A histidine, able both to stack against rings and to form hydrogen bonds, sits on a helix of the target, a STAS domain-containing protein from Candidatus Falkowbacteria. The binder is a nanobody, numbered sequentially along its chain. All structures and outcomes here are computed rather than measured, so real binding may differ.

Target: MIKLSRKEIDMHSIPMEERGDIVILRLDGPLDPAHANALQHYLAILLTAGWKKVIIDMNEVSAILSYGCGTLTHLIKEAKQNGMQMKFFGFQPEPKAVLERNNIDKILPCYATEEEAIASFSS

Starting nanobody: QVQLQESGGGLVQAGGSLRLSCAASGSSGIPNVMGWYRQAPGKLRELVAAIFSDGFALYADSVKGRFTISRDNAKNTVYLQMNSLKAEDTAVYYCNALLRRGGKWQAYWGQGTQVTVSS

A model of the two together, with the target as the first chain:
Amino acid sequence: MIKLSRKEIDMHSIPMEERGDIVILRLDGPLDPAHANALQHYLAILLTAGWKKVIIDMNEVSAILSYGCGTLTHLIKEAKQNGMQMKFFGFQPEPKAVLERNNIDKILPCYATEEEAIASFSS
Amino acid sequence: QVQLQESGGGLVQAGGSLRLSCAASGSSGIPNVMGWYRQAPGKLRELVAAIFSDGFALYADSVKGRFTISRDNAKNTVYLQMNSLKAEDTAVYYCNALLRRGGKWQAYWGQGTQVTVSS
Repeated sequence: MIKLSRKEIDMHSIPMEERGDIVILRLDGPLDPAHANALQHYLAILLTAGWKKVIIDMNEVSAILSYGCGTLTHLIKEAKQNGMQMKFFGFQPEPKAVLERNNIDKILPCYATEEEAIASFSS
Repeated sequence: QVQLQESGGGLVQAGGSLRLSCAASGSSGIPNVMGWYRQAPGKLRELVAAIFSDGFALYADSVKGRFTISRDNAKNTVYLQMNSLKAEDTAVYYCNALLRRGGKWQAYWGQGTQVTVSS
């Protein structure tokens, strides 16, 4: 694995935390087109660096816009195609309702807490 | 078959500057991502900087404000301007290109160029 040490930067950087062989990406704000594009960029970098276990922290995501649902489904599919497991935790009520209305909640590996998402890689 | 050729490494005194270049050949299109990684003896390879075809750039915290990544899409070439160099920047620097094809990502690596920063 290649070491990734990062802070949030002004170019829609997503804070990234390494926890053993797991990387956690911490989104902040609505899942708009700019955030969707940034997630695609991070997927590419994580694949290059050989990371296979990625968790997306949704606790600070206030809204999911129309493009966001498509982005999440695309990210999961593309991650799986490339041997990466991508999991999510901490959806706020309104974003969660958006996923349910779009029948995406059934294909996203979603967990209530960070600890549950981390533990899910052991089962 | 994408091939990457690094240049611009060498020996430099602390506080000095170097500019690395890497040209990609054999690509049927513009690489989606080009970047620089480095590895010091006994350490894991780490990301230094990456730049996407749309101009989006990422930097490691340890180099932010001192290094600048840029790319020339017409030449499929990525550059790393390294200013205010420190002894801790001593490493082999590897060029990387990442191409996306049908949802699959293919990574290509250069052979590396040595950067040595003396005090």

At the start, Phe52, Asp54 and Phe56 of CDR2 surround that histidine, His41. In CDR3, Leu98 rests on target Ala44, Arg100 forms a salt bridge with target Glu78, and Trp105 touches both.

The mutant F56Y with W105Y is predicted to boost binding and becomes the working design. Tyr105 does what the tryptophan did, lying against target Ala44, Leu47 and Glu78, with hydrogen bonds to Glu78 and, through its backbone, Asn82. Tyr56 stays on target His41 but leaves His12. Such similar contacts do not explain the gain.

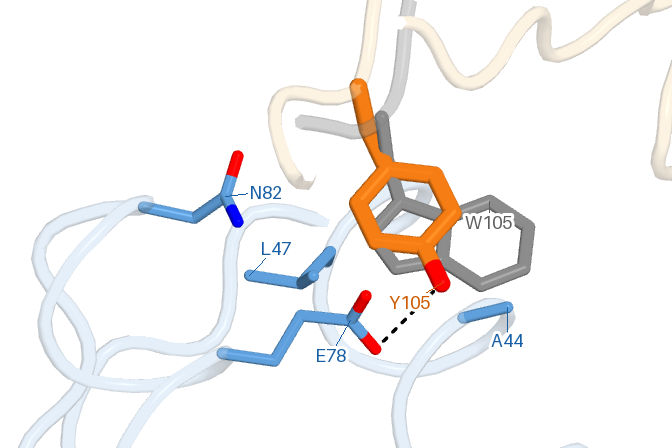
W105Y, with the old side chain in gray, the new in orange, and target Ala44, Leu47, Glu78 and Asn82 in blue. Dashes in these pictures mark polar contacts in a single prediction; the text goes by what most predictions agree on, which may be fewer bonds.

Y59L with L98A is predicted to be neutral and is not kept. In CDR2, Tyr59 only grazes target Glu8 and Ile9, and leucine makes no lasting contact. Ala98 meets target Thr48 instead of Ala44, and the nanobody shifts: its Val33, Tyr37 and Leu47 settle on target Thr48, Ala49 and Ile45, while its Arg45 loses a backbone hydrogen bond to target Lys3. Gains and losses may cancel.

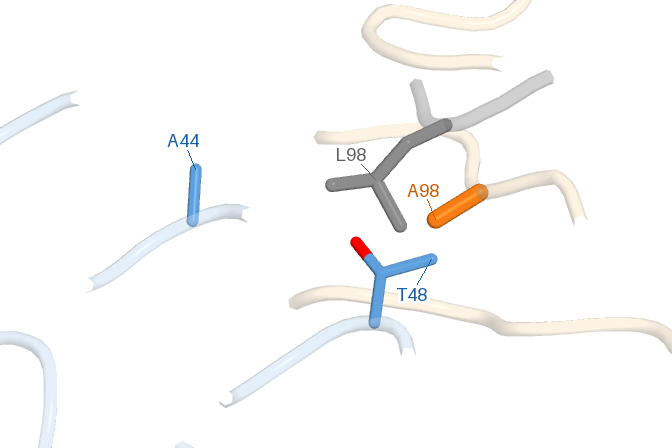
L98A beside target Ala44 and Thr48.

D54F with Y56I scores far below the working design. Both CDR2 positions leave target His41, Phe54 for Met11 and Ile56 for Met11, His12 and Ser13. Phenylalanine cannot supply the aspartate's hydrogen bond, and the new packing seems a poor substitute for holding the histidine.

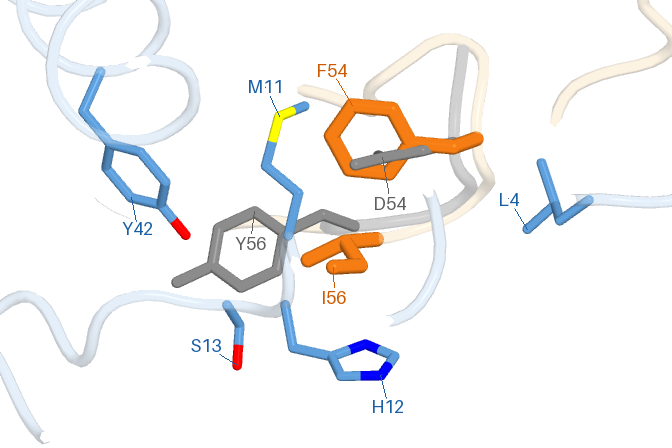
D54F and Y56I near target Met11, His12 and Ser13, with the old binder overlaid on the new pose.

L58Y with Y105L is predicted to diminish binding. In CDR2, Tyr58 gains a hydrogen bond to target His41 and keeps Ile45, but gives up the leucine's contacts with Ile9 and Tyr42. Leu105 retains only the backbone bond to target Asn82. Losing the ring's packing and its bond to Glu78 is a plausible cost, though either mutation could contribute.

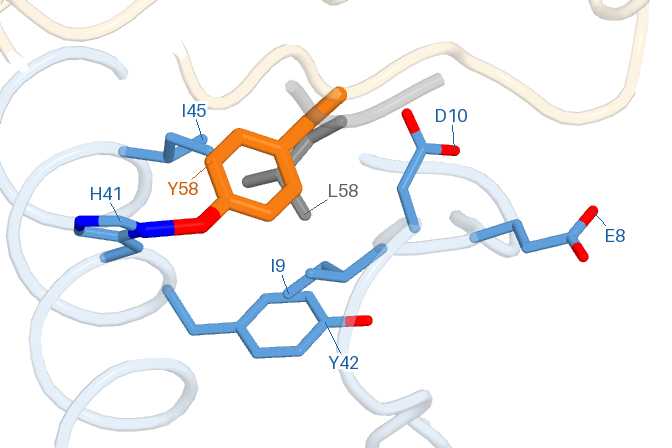
L58Y among target Ile9, His41, Tyr42 and Ile45.

F52H with Y56P is predicted to destabilize the complex severely. Beforehand, Phe52 covers target His41, Ala44 and Ile45, and Tyr56 leans on His41. The mutant cannot be placed reliably, so its contacts are unknown. A more polar ring at 52 may suit this patch poorly, and proline may distort CDR2.

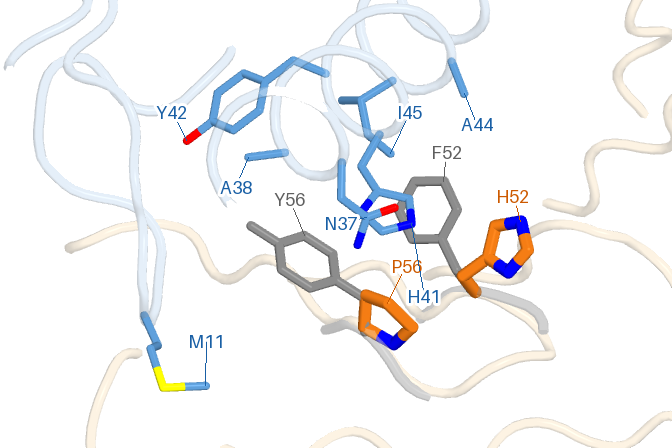
F52H and Y56P near target His41, Ala44 and Ile45, with the mutant overlaid on the earlier pose.

The mutant carrying Y56F, L98F and K104S is predicted to be strongly deleterious. Phe56 keeps target His41 and adds Asp10, while Phe98 spreads from Ala44 onto target Leu47 and Thr48. In CDR3, Ser104 skims target Gln81 and Asn82 as lysine did. The nanobody's own Leu47 loses target Lys3 and Leu4, so added bulk at 98 may disturb how the framework sits.

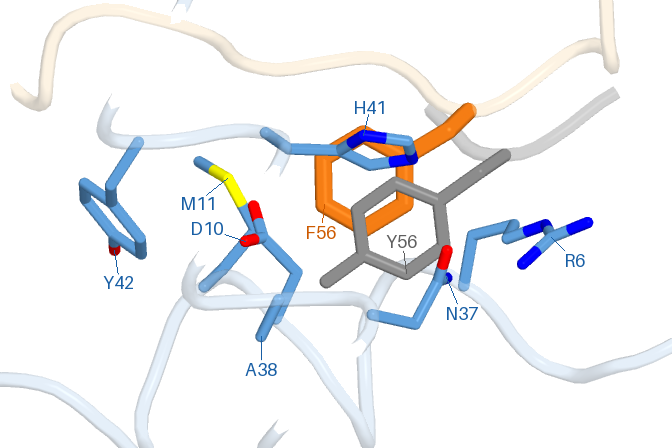
Y56F with target Asp10, Ala38, His41 and their neighbors.

N32Y with L58I scores far above the working design and replaces it. In CDR1, Tyr32 rests on target Ala44, which asparagine hardly reached. Ile58 keeps target Ile45 and trades Ile9 and Tyr42 for Met11. Nearby, Phe52 exchanges target Ala44 for Met11, and Tyr56 gains a hydrogen bond to the backbone of target His12. The benefit could come from the new ring, a better seated CDR2, or both.

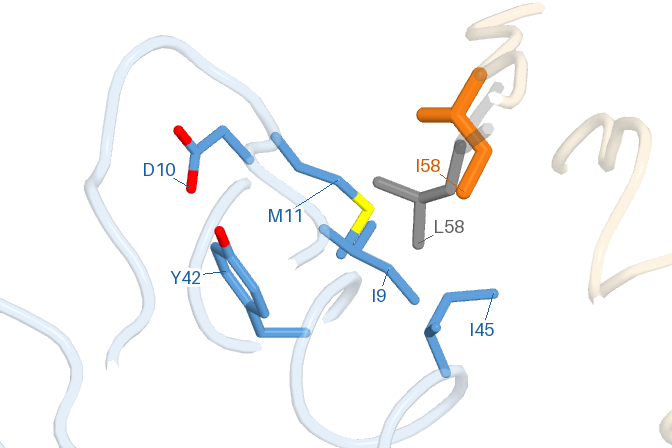
L58I among target Ile9, Met11, Tyr42 and Ile45.

L98H with K104N is predicted to diminish binding sharply. His98 leaves target Ala44 to form a hydrogen bond with Thr48, and Asn104 forms one with target Gln81. Meanwhile, Phe52 and Tyr56 lose their packing on target Met11 and His12. New hydrogen bonds may not repay the cost of taking polar groups out of water.

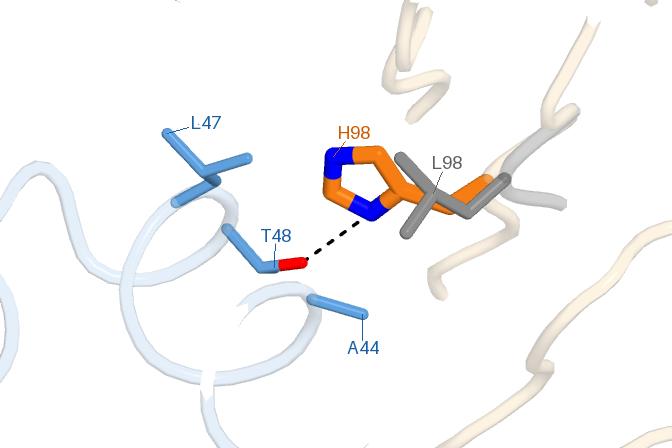
L98H facing target Ala44, Leu47 and Thr48.

Together, A57L, L98A and K104I are predicted to stabilize the complex, and all three enter the working design. Ile104 lies against target Gln81, which lysine only brushed, while Leu57 in CDR2, like the alanine before it, has no persistent partner. Ala98 again moves to target Thr48, and the shifted nanobody brings its Val33, Tyr37 and Leu47 onto target Thr48, Ala49 and Ile45, as Tyr32 eases off Ala44. Since L98A was earlier part of a neutral mutant, any benefit from it may depend on the accompanying residues.

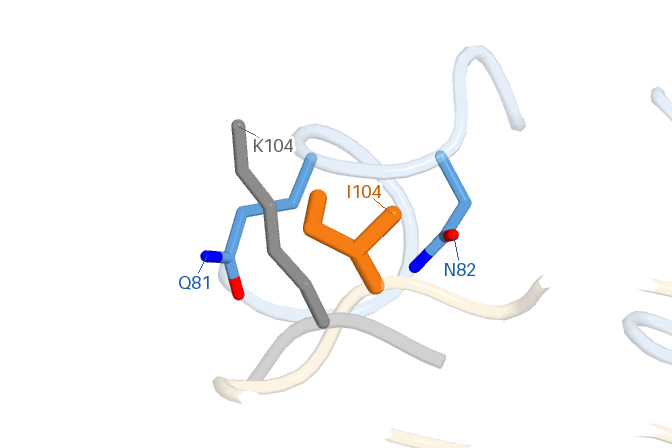
K104I beside target Gln81 and Asn82.

R100K with Y105H scores below the working design. Lys100 preserves the salt bridge to target Glu78. His105 keeps target Ala44 and Leu47 and gains a hydrogen bond to Glu78, but no longer packs against Glu78 or Asn82. The pose shifts, undoing the recent contacts of binder Val33, Tyr37 and Leu47. The smaller ring may span this surface less well.

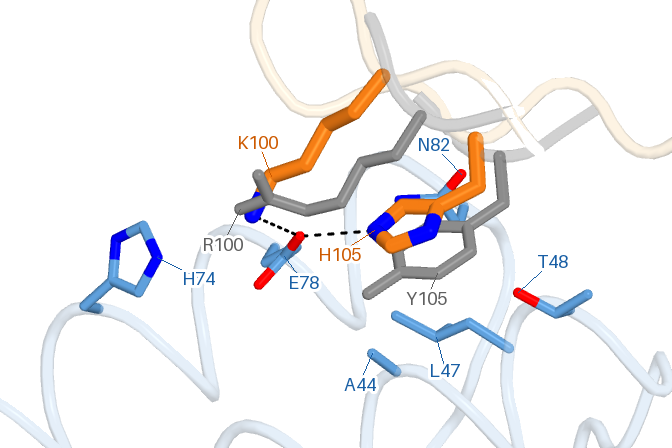
R100K and Y105H with target Ala44, Leu47, Glu78 and Asn82.

For D54P with A107P, the prediction is strongly deleterious. Pro54 loses the hydrogen bond to target His41 and finds no other partner, whereas Pro107 in CDR3 touches target Thr48 as alanine did. Tyr56 also slips off target Ala38. The missing bond is a likely cause, although either proline could strain its loop.

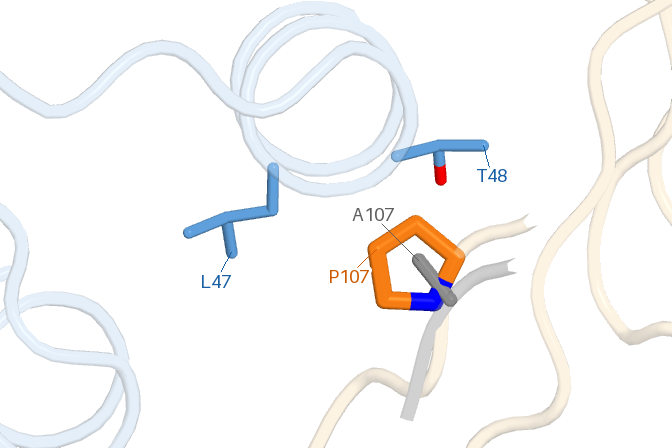
A107P next to target Leu47 and Thr48.

F52Y with D54Q is predicted to destabilize the complex greatly. Tyr52 forms a hydrogen bond to the backbone of target His41 but loses Ala44, and the longer, uncharged Gln54 scarcely reaches His41. This again suggests that the aspartate fits closely, though a hydroxyl at 52 may carry its own penalty.

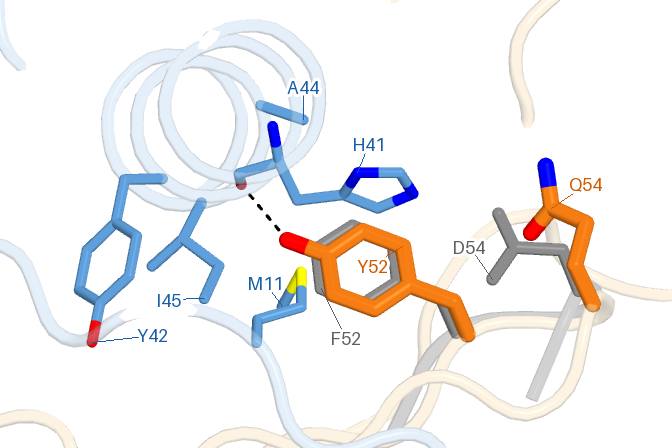
F52Y and D54Q around target His41, Ala44 and Ile45.

Restoring two starting residues with Y56F and A98L is predicted to diminish binding. Phe56 keeps target Ala38 and His41 and adds Ile9. Leu98 returns from target Thr48 to Ala44, and the pose shifts, separating binder Val33, Tyr37 and Leu47 from target Thr48, Ala49 and Ile45. This supports the idea that size at 98 sets the pose, but the lost hydroxyl at 56 may also matter.

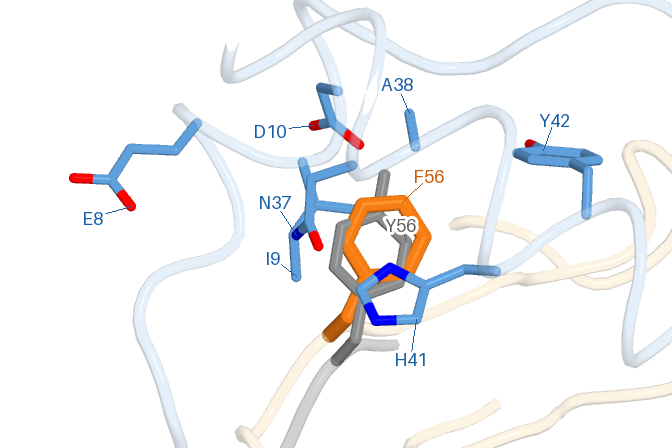
Y56F near target Ile9, Ala38 and His41.

Y56F with Y105D scores below the working design. Phe56 holds target Ala38 and His41 and picks up Tyr42, while Asp105 loses all the tyrosine's contacts. The nanobody moves, and Arg100 loses its salt bridge to target Glu78. A short carboxylate cannot cover the same surface and may be repelled by that glutamate.

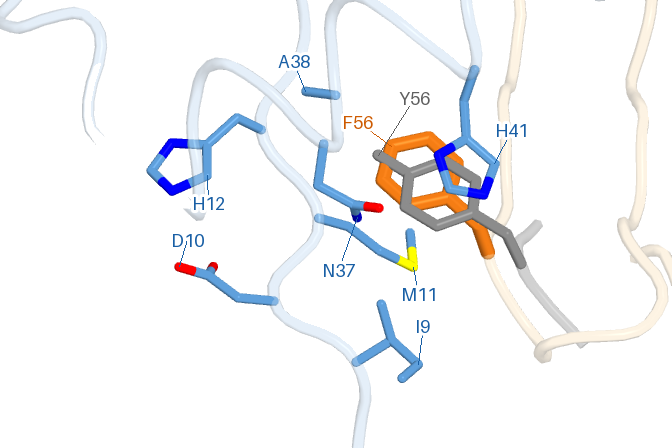
Y56F beside target Asn37, Ala38 and His41.

I104S with A107S is predicted to be neutral, leaving the working design unchanged. Ser104 replaces packing on target Gln81 with a hydrogen bond, and Ser107 stays on target Thr48 while bonding to its backbone. Framework Leu47 and Trp109 lose target Ile45 and Ala49, which may offset the polar gains.

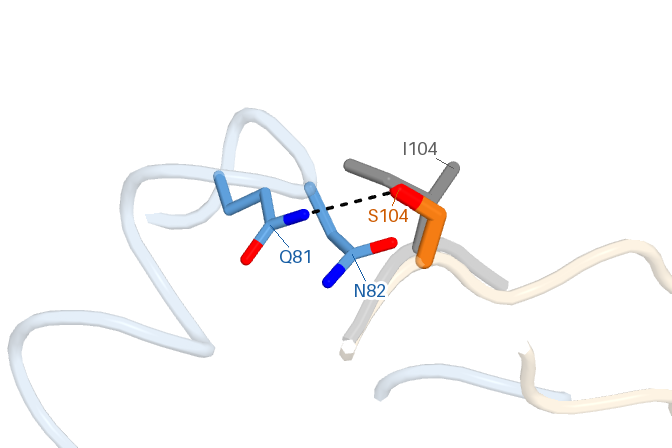
I104S facing target Gln81 and Asn82.

Y32H with Y105N is predicted to be deleterious. Either ring at 32 only grazes target Ala44. Asn105 keeps target Leu47 and the backbone bond to Asn82 and adds a hydrogen bond to Thr48, but gives up packing on Ala44, Glu78 and Asn82. Binder Val33, Ile58 and Trp109 also lose contacts. Once more, a smaller residue seems unable to replace the ring at 105.

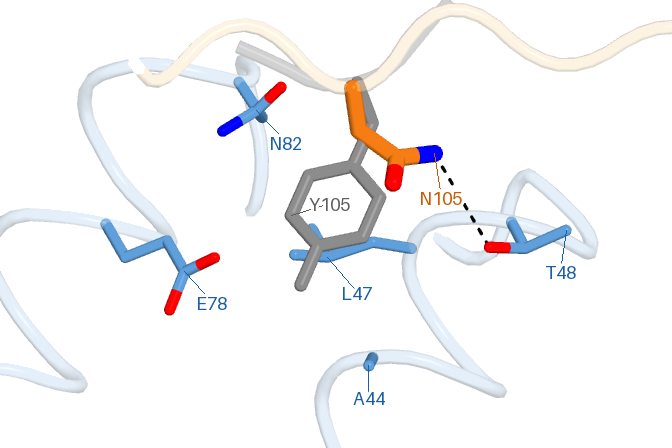
Y105N among target Ala44, Leu47, Thr48, Glu78 and Asn82.

The best design overall carries N32Y, F56Y, A57L, L58I, L98A, K104I and W105Y. It scores far above the start, and its interface is predicted with confidence.

Final nanobody: QVQLQESGGGLVQAGGSLRLSCAASGSSGIPYVMGWYRQAPGKLRELVAAIFSDGYLIYADSVKGRFTISRDNAKNTVYLQMNSLKAEDTAVYYCNAALRRGGIYQAYWGQGTQVTVSS

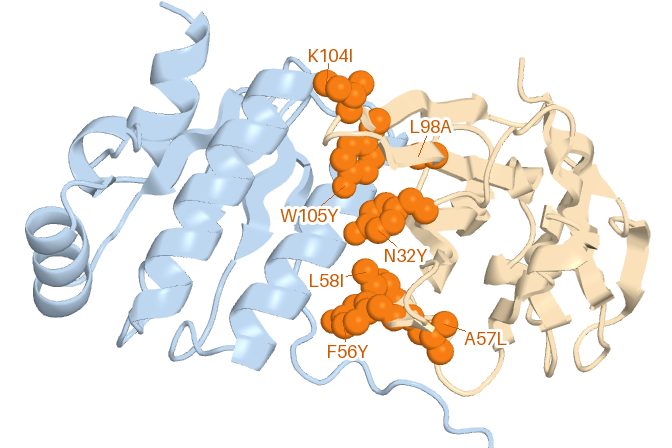
The whole final complex, with the target in pale blue, the binder in pale orange and the mutated side chains as orange spheres.

The predictions favor a binder that encloses target His41 with CDR2: phenylalanine at 52, a short hydrogen-bonding aspartate at 54, tyrosine at 56, and an aliphatic residue at 58 that also covers target Ile45. In CDR3, they favor tyrosine at 105, stretching from target Ala44 and Leu47 to Glu78 and Asn82, with Arg100 paired to Glu78. A small residue at 98 goes with a pose that brings CDR1 and the framework onto target Ile45, Thr48 and Ala49. Tyrosine at 32 accompanies a large predicted gain despite little final contact, and positions 104 and 107 appear to tolerate serine.

Because the mutations come in groups, these individual preferences remain inferences. The predictions argue against proline in CDR2, replacing Asp54, placing a ring at 98, and shrinking Tyr105 or making it acidic. They show no advantage in adding hydrogen bonds at the expense of packing.